# Tuning a minibinder against a DUF4242 protein

The target is a DUF4242 domain-containing protein from Bacteroidota.

Target sequence: MKKFIIERELPGAGKLTPSELKSIATKSCEVVDNLEAQYHWIQTFVTDNKLYCVHIAPDRETVLEHARQGGFPADKVSEVRSIMDPTTSA

Starting binder: SGEERRRIDLLIAASIERARRALRKGKKKRVRRRMQTFLYYLKDNGYSEREARQIMRRFRKFAREMLGGVEPEYVKIILKFLEEAFEEIILQ

Co-folded model of the target and the binder:
């Protein structure tokens, strides 16, 4: 299983209402439920005009299939190779 | 923090409700995936093993409170998959 960061351009994302966020989240959960492969939506960071999604999946193709079925752009898909934080200095 | 604790409790409740719905449809594989997703969330957000064990105790309490009176067999299934996911993802 690999971790991916997906960037999605979404003009006005920072002004989405709770109802609109619920609708988007509901669709994402339905797409995840219907994928044959293991797929984990961890969280999405919503900024002014962009989403940064954290997913765990077997490969890039599965991430792109989730995006296609969900109808959301996957403008950039980056595989996380390693994680650094202050404990890495130890 | 109180906000972080509230967010985890909401995620626990949502995970349990989605697992309950999956079990009503006979979809045990989805329950396993739900528990794995919850533990991946904790790992990805930097919760230590100790913190994850404390959160696991809260998860068990929520499952018993939410389902134990009506669907006690579901509680058993959910908690079994939760412990398996903890071992696979947190303990490795």
């Amino acid at each position: 299983m690999k971790k991916f960061i997906i960037e999605r351009e979404l003009p006005g994302a920072g002004k989405l209402t709770p109802s609109e966020l619920k609708s988007i989240a509901t669709k994402s959960c339905e797409v995840v439920d219907n994928l044959e492969a293991q797929y984990h939506w961890i969280q999405t960071f919503v900024t002014d005009n962009k989403l940064y999604c954290v997913h765990i999946a077997p490969d890039r193709e599965t991430v792109l299939e989730h995006a296609r079925q969900g109808g959301f752009p996957a403008d950039k898909v980056s595989e996380v190779r390693s994680i650094m934080d202050p404990t890495t200095s130890a | 923090s109180g906000e972080e604790r509230r967010r985890i409790d909401l995620l626990i409740a949502a995970s349990i409700e989605r697992a309950r719905r999956a079990l009503r449809k006979g979809k045990k594989k989805r329950v396993r995936r739900r528990m794995q997703t919850f533990l991946y969330y904790l790992k990805d957000n930097g919760y230590s093993e100790r913190e994850a064990r404390q959160i696991m105790r809260r998860f068990r309490k929520f499952a018993r409170e939410m389902l134990g009176g009506v669907e006690p067999e579901y509680v058993k299934i959910i908690l079994k998959f939760l412990e398996e996911a903890f071992e696979e993802i947190i303990l490795q």

All structures and binding outcomes here come from computation, not measurement.

## Round 1

Binder I8 has no lasting target contact, while R30 rests against target D33. What do the swaps I8M and R30K do?

Predicted stability is about the same, so the starting design remains the reference, the best so far. M8 stays out of the interface, and K30 hydrogen-bonds to target D33's backbone, suggesting that either long, positive side chain can serve.

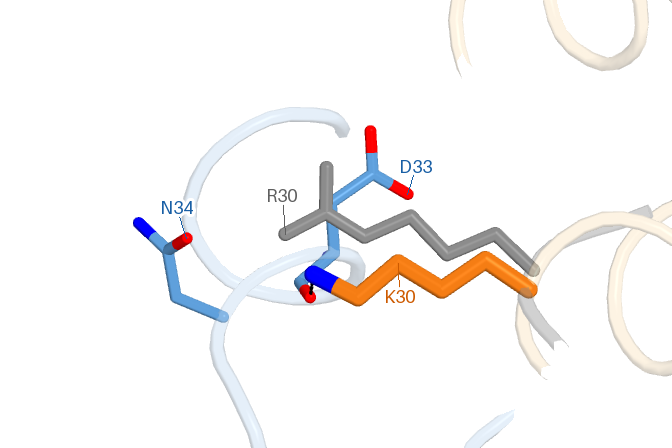
R30K near target D33 and N34, with the old side chain gray, the new one orange and target residues blue. These views use one predicted model apiece and draw its polar contacts as dashes; only those that persist from model to model count as bonds in the text.

## Round 2

Binder T37 touches and hydrogen-bonds to target H40; D44 salt-bridges to target K3 and touches I42. How do T37F and D44L fare?

They are predicted to destabilize the complex greatly, and no reliable binding pose emerges. Phenylalanine lacks threonine's hydroxyl and may crowd target H40, though either swap could be responsible.

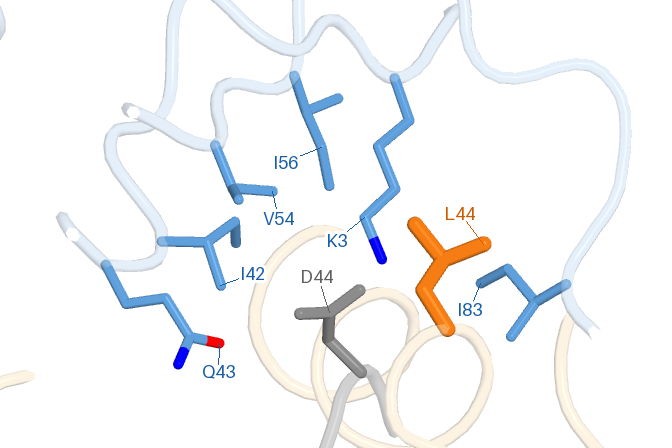
D44L near target K3, I42 and I56.

## Round 3

Binder R32 has no regular partner, and Y41 lies against target I42 and Q43. What follows from R32Q and Y41W?

Modelled stability hardly changes, and the reference stays. W41 keeps only target I42, and Q32 remains unengaged. Binder Y40 gains target M1, perhaps offsetting contacts lost by binder R33, D44 and N45.

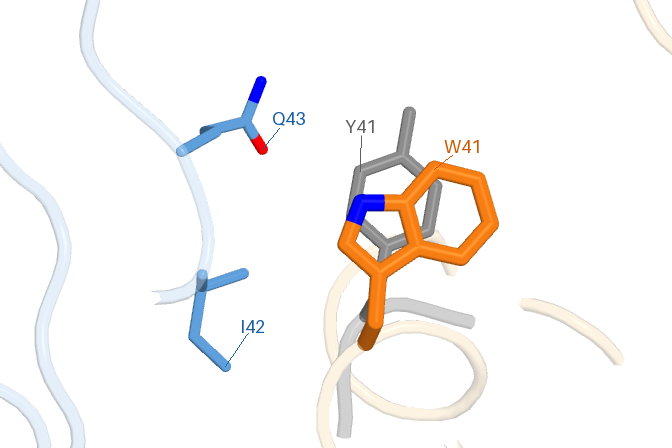
Y41W beside target I42 and Q43.

## Round 4

Binder R30 touches target D33, and T37 hydrogen-bonds to target H40. What about R30K with T37M?

The pair is predicted to destabilize the complex severely, leaving the binder's placement uncertain. Since R30K is tolerated in round 1, T37M is the likelier cause: this position seems to need a small, polar side chain.

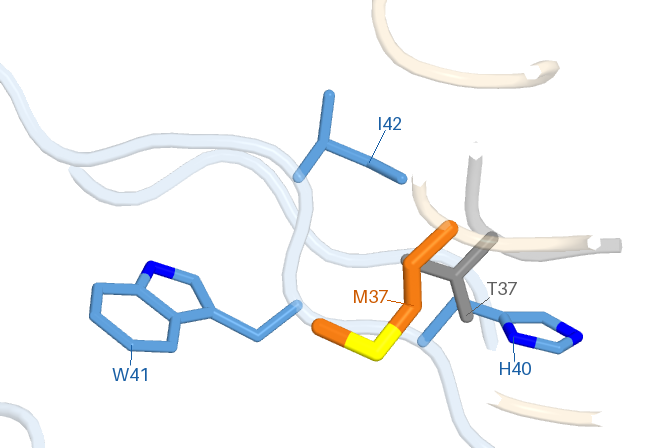
T37M beside target H40, W41 and I42.

## Round 5

Binder Y41 contacts target I42 and Q43, while D44 contacts target K3 and I42. What happens with Y41A and D44M?

They are predicted to destabilize the complex, and the model settles on no dependable arrangement. Removing the ring probably uncovers hydrophobic target I42, but methionine's effect cannot be separated.

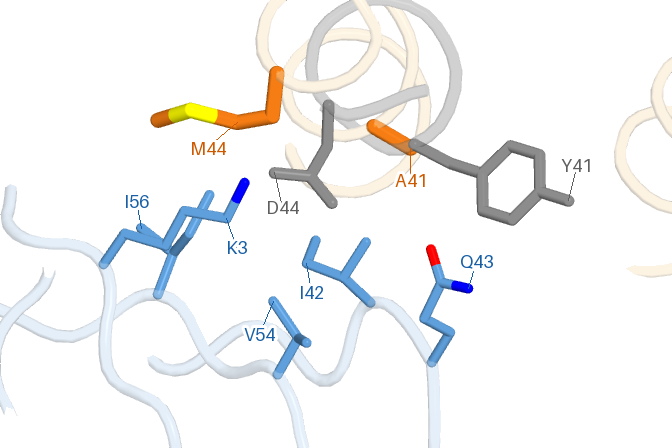
Y41A and D44M near target K3, I42 and Q43.

## Round 6

Binder R33 hydrogen-bonds to the backbone of target L35 and E36; D44 salt-bridges to target K3 and touches I42. How do R33N and D44V compare?

They are predicted to stabilize the complex, and both enter the reference. N33 only grazes target Q38 and H40, while V44 sits against target K3 and I42. Binder R30 gains a bond to target D33's backbone. Valine may suit this largely nonpolar patch better than a charge does, though neither swap is tested alone.

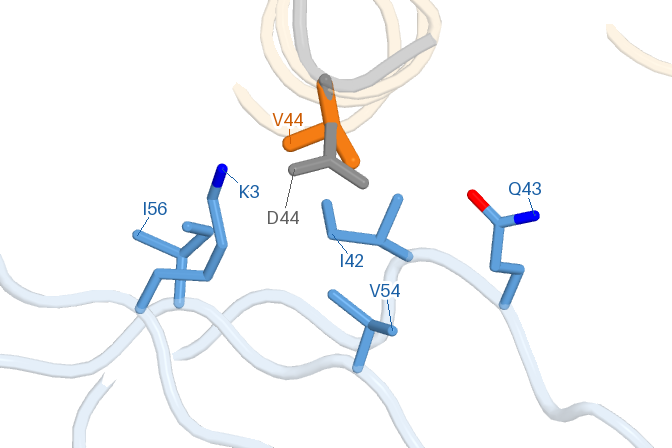
D44V near target K3, I42 and I56.

## Round 7

Binder R32 brushes target Q38, and Y40 lies against target H40 and I56. What do R32N and Y40E bring?

They are predicted to destabilize the complex sharply, with no trustworthy pose. Position 32 tolerates glutamine in round 3, so the likelier problem is a carboxylate replacing a ring beside hydrophobic target I56.

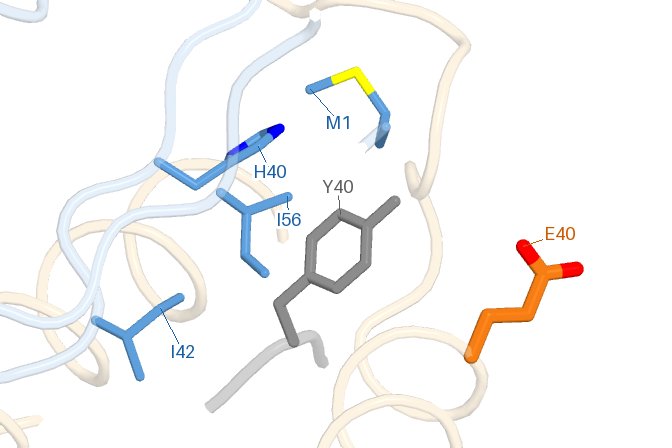
Y40E, overlaid on the earlier design's pose, near target H40 and I56.

## Round 8

Binder R32 skims target Q38, and R34 salt-bridges to target D33. What if R32E and R34E reverse both charges?

Computed stability is essentially level, and neither swap is kept. E32 makes no lasting contact, and E34 sits near the similarly negative target D33. Binder R30 trades a hydrogen bond to target N34 for one to V32's backbone. The contacts do not clearly explain this tolerance.

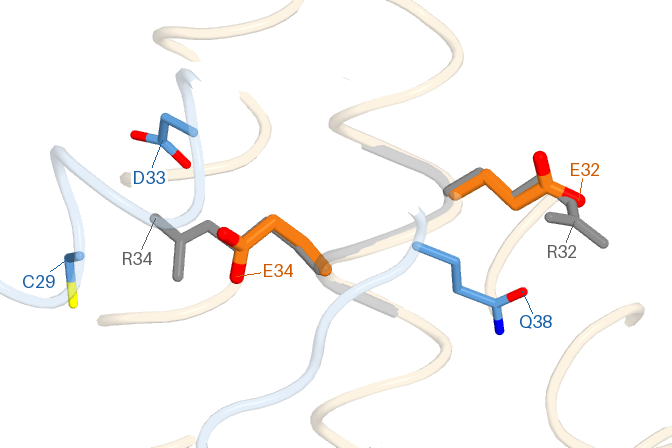
R32E and R34E near target C29, D33 and Q38.

## Round 9

Binder R34 pairs with target D33, and N45 hydrogen-bonds to target Q43. Where do R34K and N45M lead?

The swaps are predicted to destabilize the complex greatly, and the binder cannot be placed reliably. Lysine preserves the charge, whereas methionine gives up the hydrogen-bonding amide, making N45M the stronger suspect.

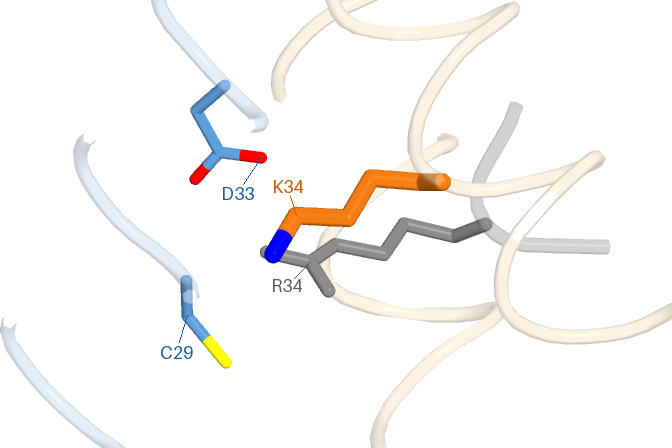
R34K, overlaid on the earlier design's pose, near target C29 and D33.

## Round 10

Binder R34 salt-bridges to target D33, and Q36 leans on target H40. How does R34K fare with Q36L?

This pair is predicted to stabilize the complex and is carried forward. K34 keeps the salt bridge, and L36 still meets target H40, plausibly offering its ring a better nonpolar surface. The result also points to N45M as the trouble in round 9.

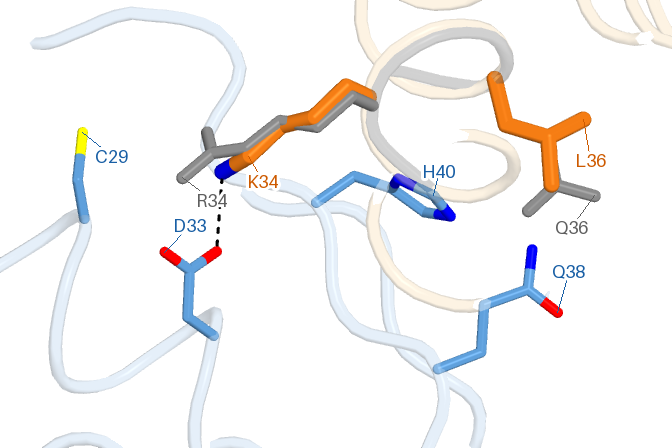
R34K and Q36L near target D33 and H40.

## Round 11

Binder R30 hydrogen-bonds to target N34 and D33's backbone; N45 bonds to target Q43. What comes of R30A and N45F?

They are predicted to destabilize the complex. A30 scarcely reaches target D33, and F45 touches target Q43 without bonding. Binder Y41 and V44 also lose packing. The missing hydrogen bonds at either position could account for the decline.

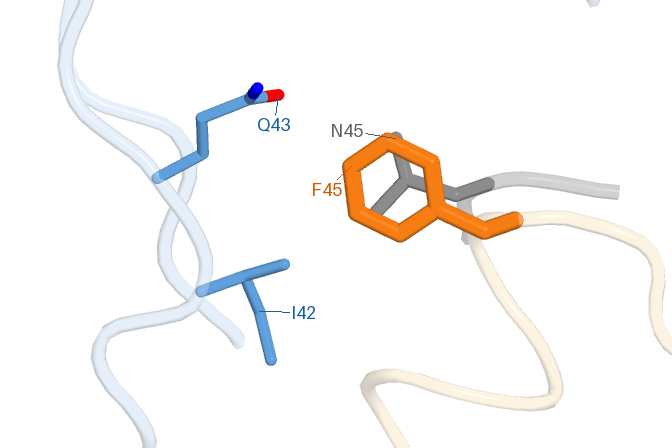
N45F beside target I42 and Q43.

## Round 12

Binder R30 bonds to target D33 and N34, while K34 salt-bridges to target D33. What do R30N and K34R do?

They are predicted to stabilize the complex, and both join the reference. N30 keeps the backbone bond to target D33. R34 keeps the salt bridge, adding packing and a backbone bond at target C29. Binder K29 and N33 gain bonds to the backbone of target L35 and Y39, respectively. This wider network probably explains the gain.

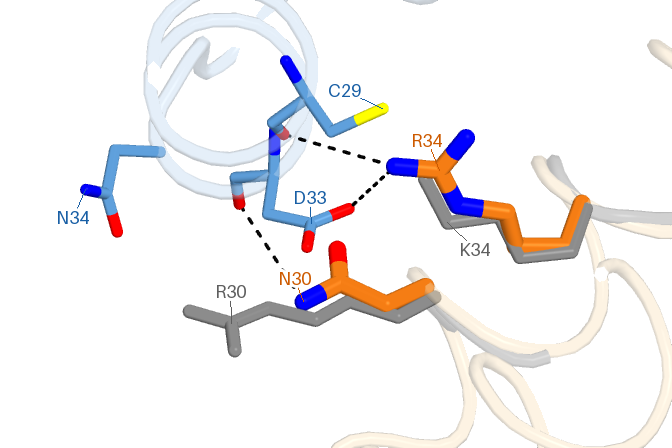
R30N and K34R near target C29, D33 and N34.

## Round 13

Binder K29 hydrogen-bonds to target L35's backbone, and N45 to target Q43. How do K29R and N45L perform?

Together they are predicted to destabilize the complex. R29 bonds to the backbone of target L35 and E36, but L45 hardly meets target Q43, and binder N33 loses its bond to target Y39. Removing the amide at 45 again looks costly.

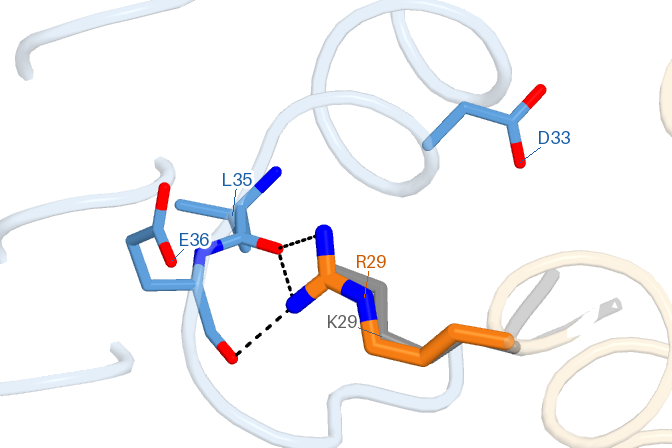
K29R near target L35 and E36.

## Round 14

Binder N33 bonds to target Y39's backbone, and R34 engages target C29 and D33. What follows from N33R and R34I?

The model predicts that they destabilize the complex. R33 bonds to the backbone of target V32 and L35, but I34 finds no steady partner, and binder K29 and T37 each lose a hydrogen bond. Those losses apparently outweigh the new bonds.

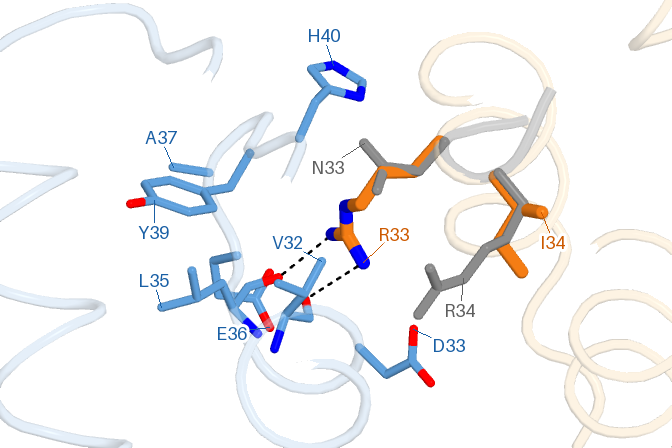
N33R and R34I near target V32, D33, L35 and Y39.

## Round 15

Binder R18 rests on target C29; N30 touches target D33 and bonds to its backbone. What about R18Q and N30V?

Predicted stability is much the same, so the reference stands. Q18 grazes target C29, V30 retains only packing on target D33, and binder K29 loses its bond to target L35. These hydrogen bonds seem dispensable here.

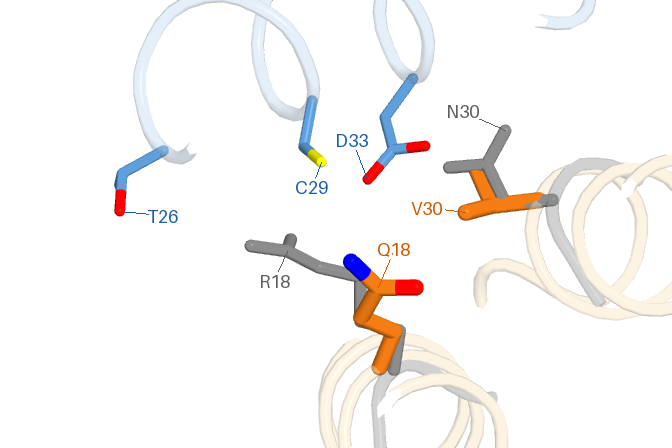
R18Q and N30V near target T26, C29 and D33.

## Round 16

Binder R18 touches target C29, and V44 touches target I42. What happens with R18V and V44I?

They are predicted to destabilize the complex strongly. I44 reaches target K3, I42 and I56, but V18 disengages, and binder N30 and R34 lose their bonds to the target backbone. Either the shorter residue at 18 or extra bulk at 44 may shift the binder.

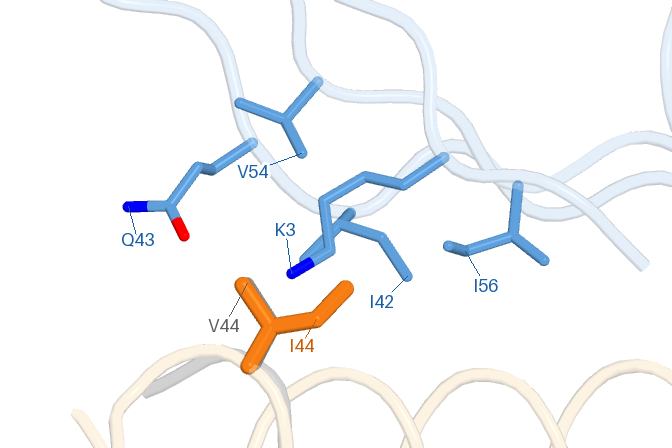
V44I near target K3, I42 and I56.

## Round 17

Binder Y40 lies against target H40 and I56, while N45 bonds to target Q43. How do Y40I and N45H compare?

The pair is predicted to destabilize the complex. H45 preserves the bond, but I40 contacts target H40 and I42, leaving I56. Binder V44 loses target I42, and T37 loses its backbone bond to target H40. Isoleucine may lack the ring's reach.

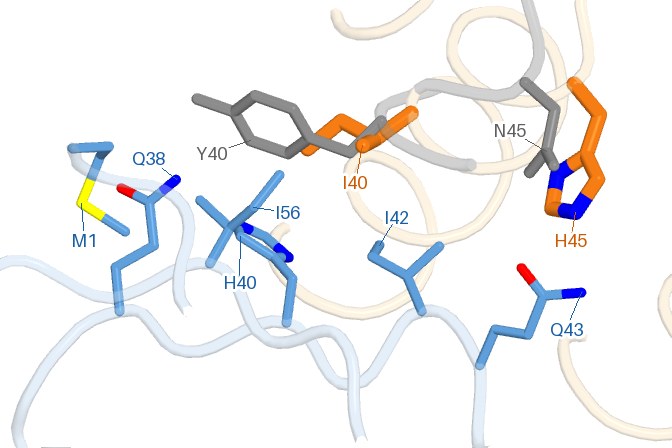
Y40I and N45H near target H40, I42, Q43 and I56.

## Round 18

Binder R18 contacts target C29, and L36 contacts target H40. What do R18E and L36K bring?

They are predicted to destabilize the complex. K36 still meets target H40, but E18 loses contact, and binder N30 and R34 lose their bonds to the target backbone. The resemblance to round 16 suggests that R18 helps seat this region, though L36K may also contribute.

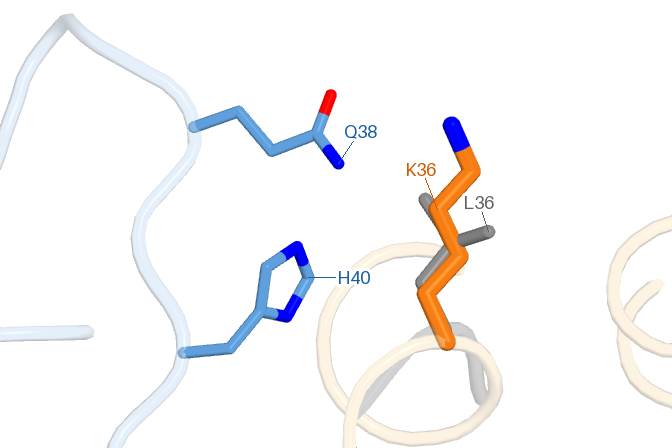
L36K beside target Q38 and H40.

## What the predictions favor

The best design comes from round 12. It carries R30N, R33N, Q36L and D44V, and is predicted to form a far more stable complex than the start.

Final binder: SGEERRRIDLLIAASIERARRALRKGKKKNVRNRMLTFLYYLKVNGYSEREARQIMRRFRKFAREMLGGVEPEYVKIILKFLEEAFEEIILQ

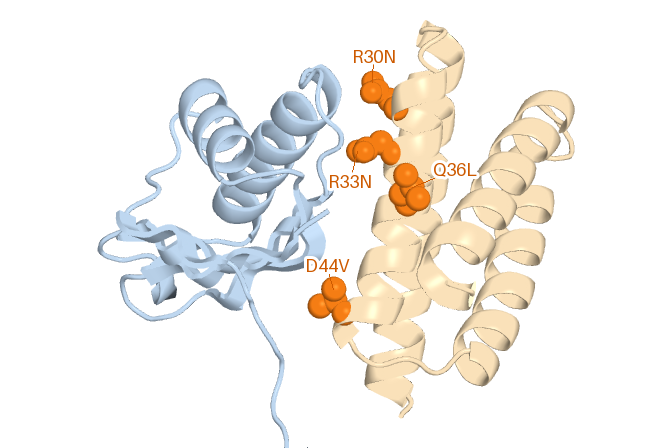
The final complex, with the target pale blue, the binder pale orange and side chains that differ from the start as orange spheres.

The binder's second helix carries most of the interface. Against target H40, I42 and I56, the predictions favor leucine at 36, a small hydrogen-bonding threonine at 37, aromatic rings at 40 and 41, and a compact valine at 44. Position 45 does best with a polar partner for target Q43, such as asparagine.

From target C29 to Y39, they favor binder K29, N30, N33 and R34 bonding to the backbone, with a long side chain at 18 reaching target C29. Positions 30 and 34 tolerate some variety.

Since every round pairs swaps, the cautions are inferences: avoid bulk at binder position 37, removing the rings at 40 or 41, nonpolar residues larger than valine at 44, hydrophobic residues at 45, and valine or glutamate at 18.